Nanobody design against a probable chorismate pyruvate-lyase

The binder covered a patch of strands, loops and helices on the probable chorismate pyruvate-lyase of Ralstonia nicotianae, a surface that mixed charged side chains, hydrophobic ones and exposed backbone.

Target sequence: MSGAAMSYPRSPWRGALPPMAVYGQHWARWAVGVNSLTARLRAASSSFRVELLGQGRALPLRDEWRCLGLPRAAETLAREVLLICDEAPVVYAHTIVHPRSVAADWPFLRALGTQPLGHALFADPRVARGAFEFALLDGRHPLVKRAHAALGGTPPGAMARLPARRSVFRRGVSAMLVTEVFLPALAVFDPPPMM

Starting nanobody (VHH): QLQLVESGGGLVQPGGSLRLSCAASGFTFSKSRMAWVRQPHGKGLEYIAQIFPRPNFAYYSDSVKGRFTISRDNAKNTLYLQMNSLKPEDTAMYYCAKSSPGSLRDLDYKGQGTQVTVSS

The two are predicted to dock like this:
């Protein structure tokens, strides 16, 4: 039993939702929708905007590199945003783009700015979305730390864990991992009914 | 023409309370993320509370959480900080600030400040 068991952290990500008593029915309704999250957020609110937190070269997180088949050291294009409904921050999103992804495969990336990523992804019929993975991320997870920093702290009675989901979007040999961390303010919004 | 004018500071005993106000003008206050920051004498700026345009969504540093309450009145273009259970460590110059989207360390603007002194 050479030390392989202690050389990697356990991933918090699972292919199925955590038990409903833990994850919560409200979060499950947001997490399992197959439509664009952007479209669902627009439908659930009176206004919607994206606040760009940053975009640039970054190494993937420890629990991200296998999703895209990356070595740990490979740089990605990373994008971080807050999704804001009715002037409340409801989602923190972290996206990494496989280094082989070129502008021709994701032409909108160069000019995306504060535009929602989901609209562009669902507009291209050659883009395939992989299965969702789900997690409850605690305060030790880098994405929770980044979300709190973007918010300027924590709310009163901060949640112990934040519900999250992720999936890989693919187009040919190009891929990106989109991770969405649901923030406490989303609790005041209901997912729209399925049409 | 952007202005942020703080008021309500003063001398208070430990355990006391103060309410700070910030009158804002020269920008769309109701669409802006706002903050209170403080600077103890001889030290750097510290973010202590932040509030999104929607008043119910406020965030606090660990040093003040549970004791301070940030609030806003968008109709009056006014930001507030209710400070309870004050400690000597809260002694500082307090600034109202307009946050820049995408970076909390790069404030767009802060006011002239109001002094809070917590002393026996």
């Amino acid at each position: 039993m050479s030390g392989a068991a202690m050389s990697y952290p356990r991933s918090p990500w699972r292919g199925a939702l955590p038990p409903m008593a833990v994850y919560g029915q409200h979060w499950a309704r947001w997490a399992v929708g197959v439509n664009s999250l952007t479209a669902r957020l627009r439908a659930a609110s009176s206004s919607f905007r994206v606040e760009l937190l940053g975009q640039g070269r970054a190494l993937p997180l420890r629990d991200e590199w296998r999703c895209l088949g990356l070595p740990r050291a490979a740089e990605t294009l990373a994008r971080e945003v807050l999704l804001i409904c009715d002037e409340a921050p409801v989602v923190y999103a972290h996206t990494i783009v496989h280094p082989r992804s070129v502008a021709a495969d994701w032409p909108f990336l160069r000019a995306l700015g504060t535009q929602p990523l989901g609209h562009a992804l669902f507009a291209d019929p050659r883009v395939a979305r992989g299965a969702f993975e789900f997690a409850l991320l605690d305060g030790r997870h880098p994405l929770v730390k980044r979300a709190h920093a973007a918010l300027g702290g924590t709310p009163p009675g901060a949640m112990a864990r934040l519900p999250a989901r992720r999936s890989v979007f693919r187009r040919g040999v190009s891929a990106m991992l989109v991770t969405e961390v649901f923030l406490p303010a989303l609790a005041v919004f209901d997912p729209p009914p399925m049409m | 023409q952007l202005q942020l004018v703080e008021s309500g500071g003063g001398l208070v005993q430990p355990g006391g309370s103060l309410r700070l106000s910030c009158a804002a003008s020269g920008f769309t206050f109701s669409k802006s993320r706002m903050a209170w920051v403080r600077q103890p004498h001889g030290k750097g700026l510290e973010y202590i509370a932040q509030i999104f345009p929607r008043p119910n969504f406020a965030y606090y540093s660990d040093s003040v959480k549970g004791r301070f309450t940030i609030s806003r009145d968008n109709a009056k273009n006014t930001l507030y900080l209710q400070m309870n259970s004050l400690k000597p460590e809260d002694t500082a110059m307090y600034y109202c600030a307009k946050s820049s989207p995408g970076s909390l360390r790069d404030l767009d603007y802060k006011g002239q400040g109001t002094q809070v002194t917590v002393s026996s």

All structures were computed, and each mutation's effect was judged from the predicted interface rather than measured. Numbering runs sequentially along each chain and follows no antibody scheme. Every trial mutated the best binder so far, called the incumbent.

Trial 1 combined K31H and G102M. K31 only grazed target E87, while the backbone of G102 hydrogen-bonded to target E51. The modelled interface deteriorated sharply. The binder could not be placed reliably, leaving no contacts to explain the loss.

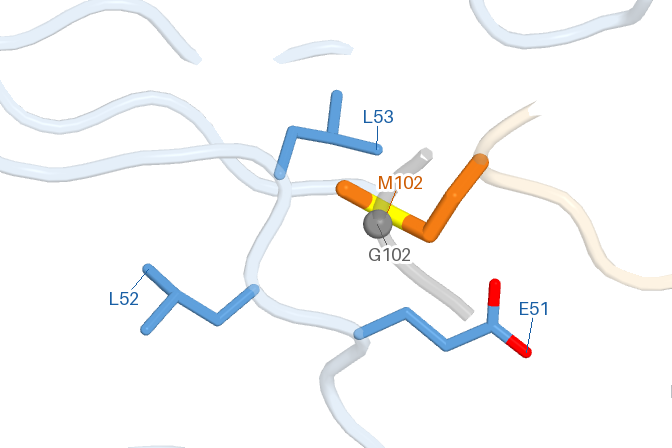
G102M beside target E51, L52 and L53, with the old side chain gray, the new one orange and target residues blue. Each close-up shows one of several predicted models, with close polar atoms joined by dashes; the text goes by what most predictions agree on, which may be fewer bonds.

Trial 2 paired G102F with F52V, shortening a side chain that lay against target P89 and L151. Predicted affinity decreased greatly, and no dependable pose emerged. Either removing the ring at 52 or adding one at 102 could have been responsible.

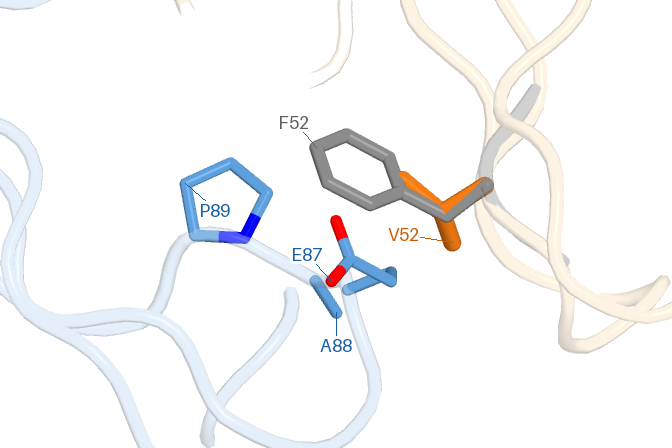
F52V near target E87, A88 and P89, with the old binder overlaid on the new pose.

Trial 3 made G102Y and F57Y, the latter at a ring touching target A88, A185 and V188. The pair was predicted to weaken binding severely, again without a trustworthy pose. Long or aromatic residues at 102 may have fitted poorly, though none was tested alone.

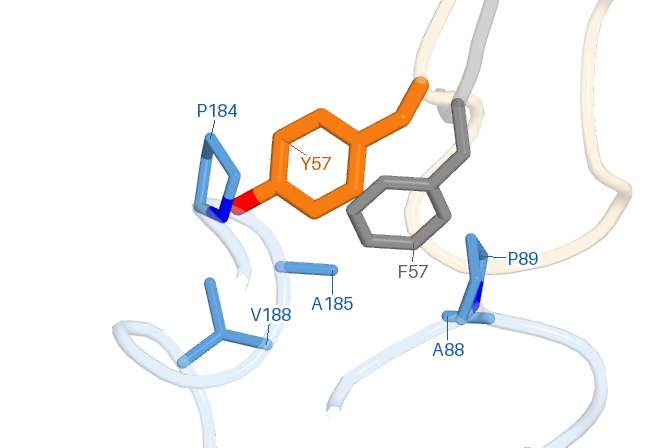
F57Y with target A88, P89, P184, A185 and V188.

Trial 4 introduced P101R and G102V into the starting design. Both old residues met target E51, the proline by packing and the glycine through its backbone. The modelled interface improved greatly, and this design became the incumbent. R101 added a salt bridge to target E51 and a hydrogen bond to the backbone of target L52. V102 kept the backbone bond and settled against target L82, I84 and P89, while binder R33 lost its bridge to E51. Charge pairing and a compact hydrophobic fit probably helped, but their shares could not be separated.

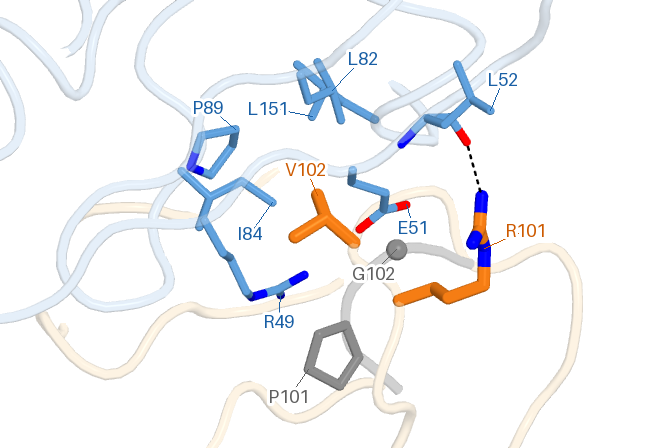
P101R and G102V among target E51, L52, L82, I84 and P89, with the old binder overlaid on the new pose.

Trial 5 tested A58Y and R101L. A58 skimmed the target's T154–P156 loop, and R101 held target E51 and L52. Predicted affinity decreased steeply. L101 still touched E51 but made neither polar interaction. Y58 reached target P156, while binder Y60 lost its backbone bond to target T154. Either loss could have outweighed the added packing.

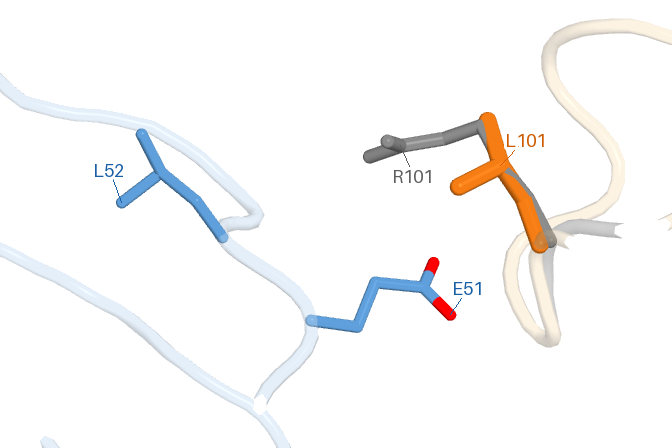
R101L beside target E51 and L52.

Trial 6 was S103A, at a serine bonded to target E51 through both backbone and side chain. The modelled interface was essentially unchanged, and the incumbent stayed. A103 kept the backbone bond and touched target A150, suggesting that the hydroxyl was dispensable.

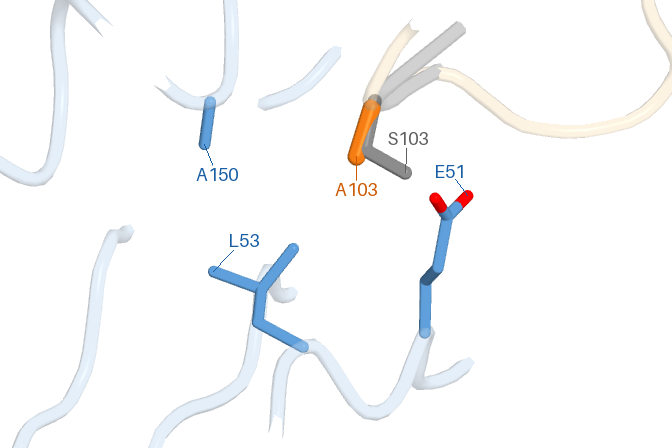
S103A with target E51, L53 and A150.

Trial 7 made Y59D and R105L. Y59 lay along target L151, G153, T154 and P155, and R105 hydrogen-bonded to the backbone of target L53. Binding was predicted to weaken greatly, and the binder's placement became uncertain. Replacing a broad ring with a small charged group was plausibly costly, as was removing the arginine's bond.

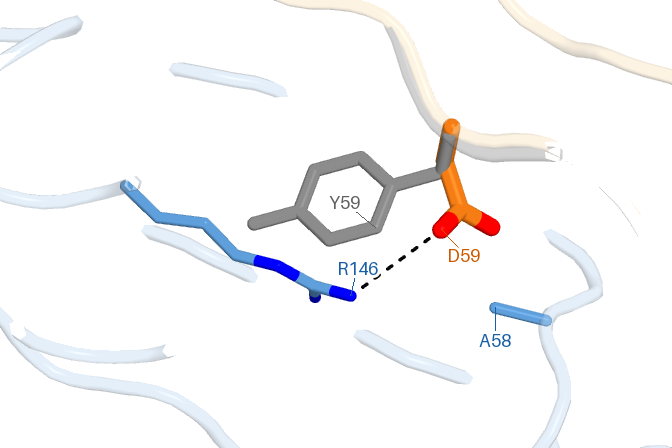
Y59D with target A58 and R146, the old binder overlaid on the new pose.

Trial 8 combined S100Q and V102I. The backbone of S100 bonded to target R49, and V102 sat against target L82, I84 and P89. Predicted affinity held about level, so neither mutation was kept. Both positions retained their backbone bonds, and I102 also reached target L151. The site appeared to tolerate either of these beta-branched residues.

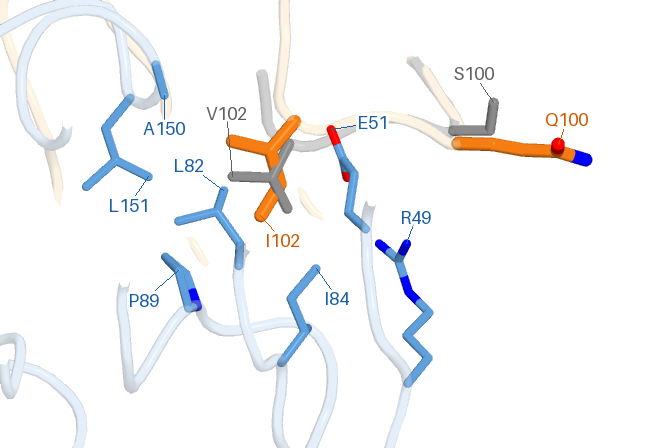
S100Q and V102I among target R49, E51, L82, I84, P89 and L151.

Trial 9 joined F57V to S103A. F57 rested on target A185 and V188, and S103 bonded to target E51. The modelled interface improved, and both mutations entered the incumbent. V57 touched only A185, and A103 kept the backbone bond. Since S103A alone had been neutral, F57V was the likelier source of the gain, although its reduced contact did not explain why.

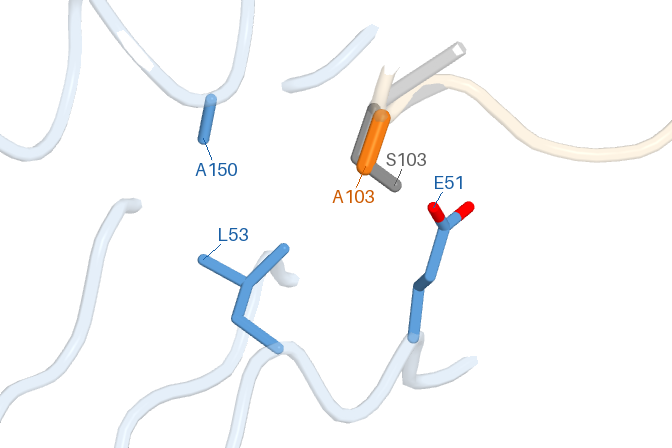
S103A next to target E51, L53 and A150.

Trial 10 tested R54L and Y59I. R54 formed a salt bridge with target D86 and leaned on target V188 and F189, while Y59 covered target L151 and G153–P155. Predicted affinity decreased. L54 met target A88 and F189 but could not pair with D86, and I59 fell short of P155. Both losses may have mattered.

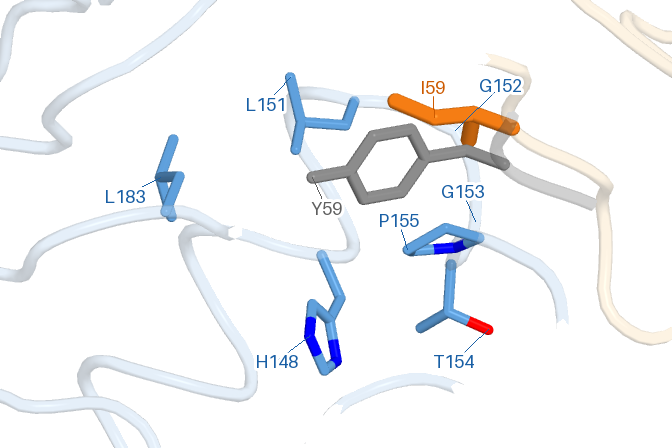
Y59I with target H148, L151–P155 and L183.

Trial 11 made P55A and L104K. The proline contacted target A185 and V188, and the leucine target G152. There was little change in the modelled interface, and the incumbent stood. A55 preserved the proline's contacts, whereas K104 left G152 and merely brushed target E51. The mutations could have been individually neutral or have cancelled out.

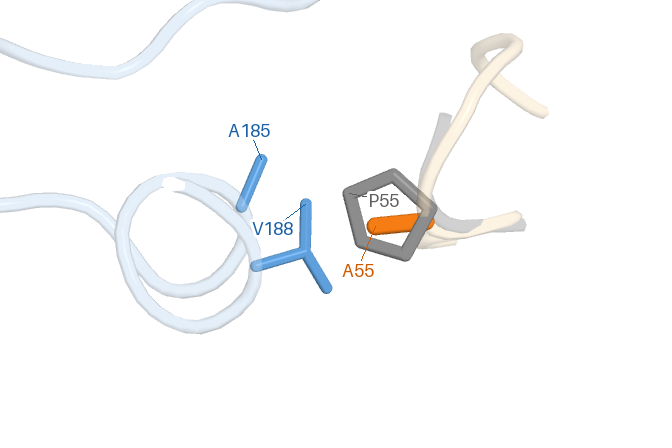
P55A beside target A185 and V188.

Trial 12 paired R54Y, at the arginine bridging to target D86, with A58F, at the alanine skimming target T154–P156. The modelled interface deteriorated markedly. Y54 lay against target D86 and F189 without a charge pair, F58 touched P156, and binder R101 lost its bridge to target E51. The added rings may have disturbed how the binder sat.

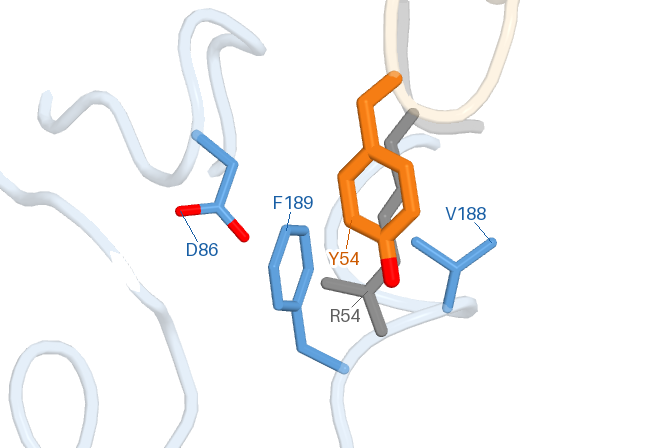
R54Y with target D86, V188 and F189.

Trial 13 was P55F alone, replacing the proline on target A185 and V188. This was predicted to weaken binding greatly. F55 contacted target V188 and F189 instead. Elsewhere, binder S100 lost its bond to target R49, and binder R101 lost its hold on target E51. The ring probably needed more room than the site offered, disrupting another binding loop.

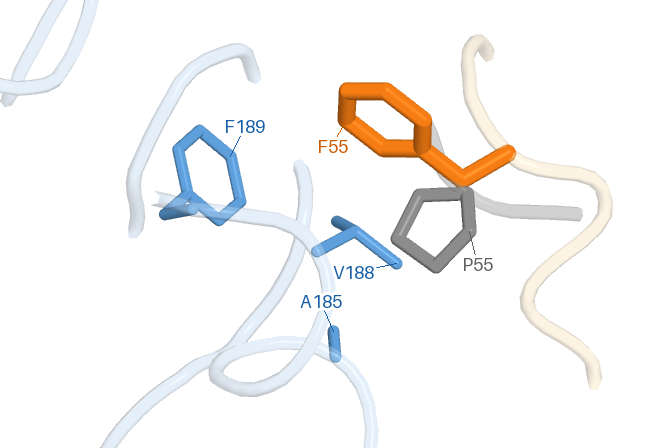
P55F beside target A185, V188 and F189.

Trial 14 combined P55F with S100W, at the serine whose backbone bonded to target R49. Predicted affinity decreased, though less than with P55F alone. The pose shifted, W100 found no stable partner, and binder R33 replaced R101 in the bridge to target E51. This rearrangement may have partly accommodated F55, now against target A88, V188 and F189.

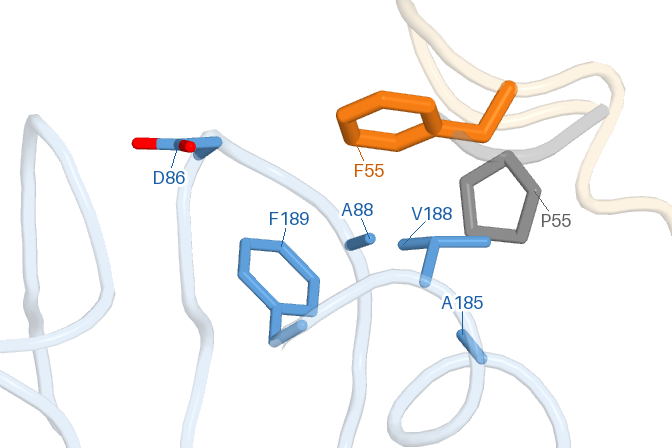
P55F among target D86, A88, A185, V188 and F189.

Trial 15 introduced P53R at a proline resting on target E87. The modelled interface deteriorated. Despite the nearby acids, R53 formed no salt bridge and only grazed target D86. Proline's packing or its restraint of the loop apparently mattered more than an added positive charge.

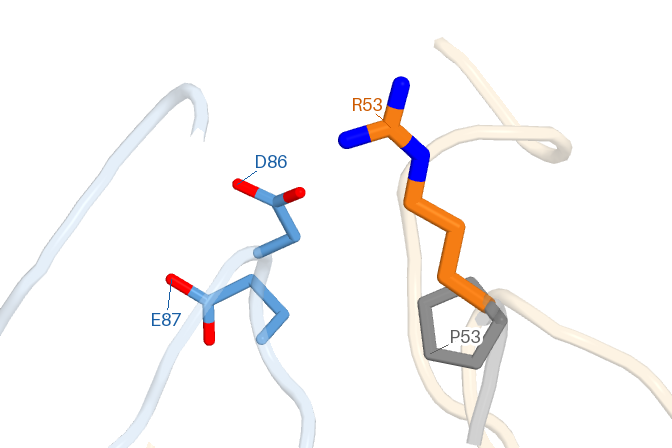
P53R beside target D86 and E87.

Trial 16 was R54W, replacing the arginine that engaged target D86, V188 and F189. The mutation was predicted to weaken binding. W54 made only glancing contacts, and binder P53 came off target E87. As with leucine and tyrosine, the likely shortcoming was that tryptophan could not supply both packing and a salt bridge.

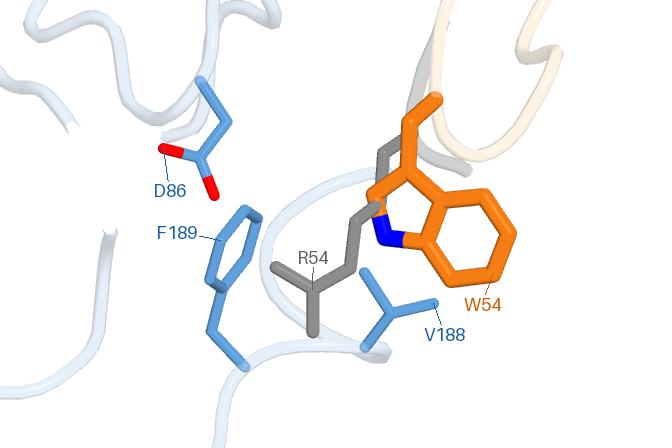
R54W with target D86, V188 and F189.

Trial 17 made F52Y and Y59Q. F52 sat on target A88 and P89, and Y59 on target L151 and G153–P155. A large decrease in predicted affinity followed. Y52 kept its contacts, and Q59 hydrogen-bonded to the backbone of L151 and G153. However, binder Y60 and K65 lost their bonds to target T154, suggesting that the new bonds did not replace the ring's support along this loop. A cost from F52Y could not be excluded.

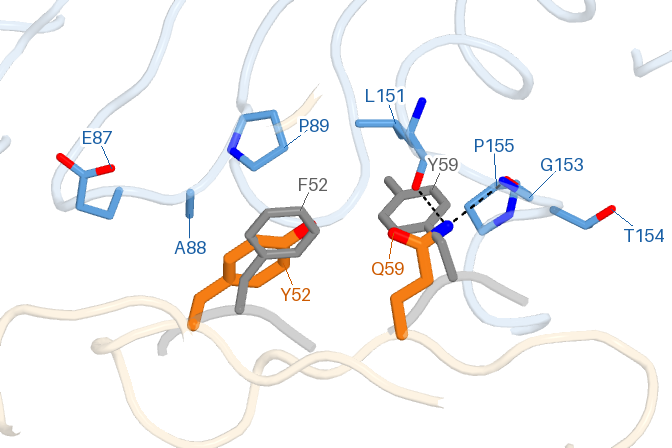
F52Y and Y59Q among target E87–P89, L151 and G153–P155.

Trial 18 tested P53N and L104N, at residues touching target E87 and G152, respectively. The modelled interface deteriorated. N53 bonded to the backbone of target D86 and N104 to that of target A150, but binder R54 lost its salt bridge and binder R101 its bond to target L52. The new bonds seemingly did not repay those losses.

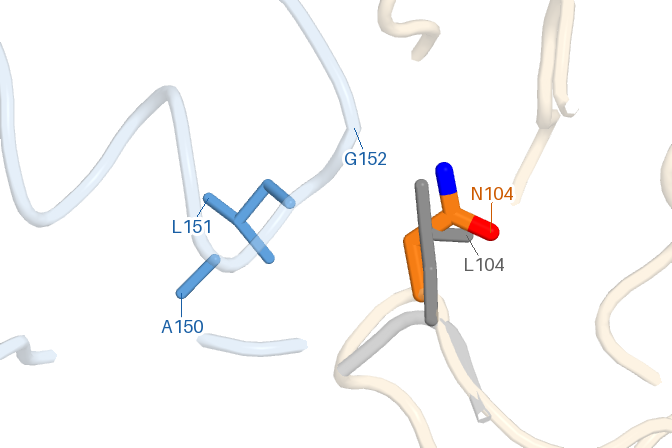
L104N beside target A150, L151 and G152.

Trial 19 was P55A alone, at the proline contacting target A185 and V188. It was predicted to strengthen binding and was kept. A55 retained both contacts, and binder V57 gained one with target P184. A smaller, less constrained residue may have let the loop settle. In hindsight, L104K had probably offset this benefit in trial 11.

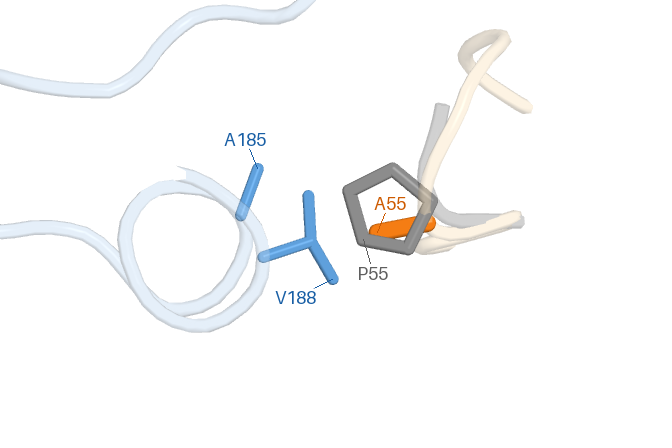
P55A with target A185 and V188.

The best design carried P55A, F57V, P101R, G102V and S103A. Its interface was confidently modelled and greatly improved over the start.

Final sequence: QLQLVESGGGLVQPGGSLRLSCAASGFTFSKSRMAWVRQPHGKGLEYIAQIFPRANVAYYSDSVKGRFTISRDNAKNTLYLQMNSLKPEDTAMYYCAKSSRVALRDLDYKGQGTQVTVSS

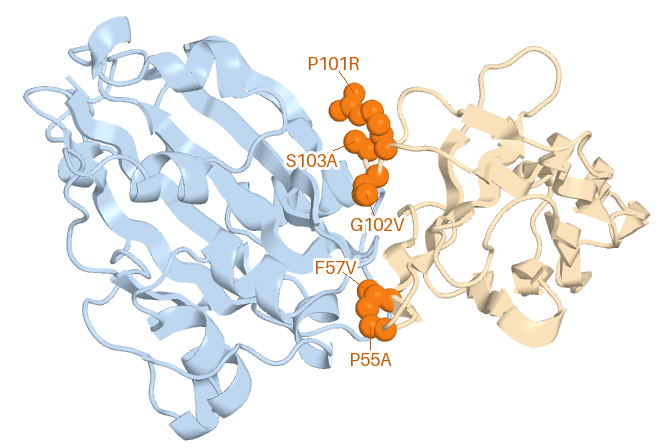
The final complex, with the target pale blue, the binder pale orange and side chains that differ from the start as orange spheres.

The predictions favored a binder whose residues 100–103 made backbone hydrogen bonds to target R49 and E51. The largest gain came with arginine at 101 and valine at 102 together, although the final model showed R101 simply packing against E51. Position 102 suited a beta-branched hydrophobic residue facing target L82, and alanine sufficed at 103. Along target D86–P89, the preferred binder residues were phenylalanine at 52, proline at 53 and a salt-bridging arginine at 54. Small side chains at 55 and 57 suited the target helix around A185. Binder Y59 covered the target's L151–P155 stretch, supported by hydrogen bonds from binder Y60 and K65.

The predictions disfavored arginine at 53, tryptophan at 54 and especially phenylalanine at 55, each tested alone. Paired mutations argued less directly against long or aromatic residues at 102, rings at 58, replacing Y59, and gaining hydrogen bonds at the expense of established packing and salt bridges.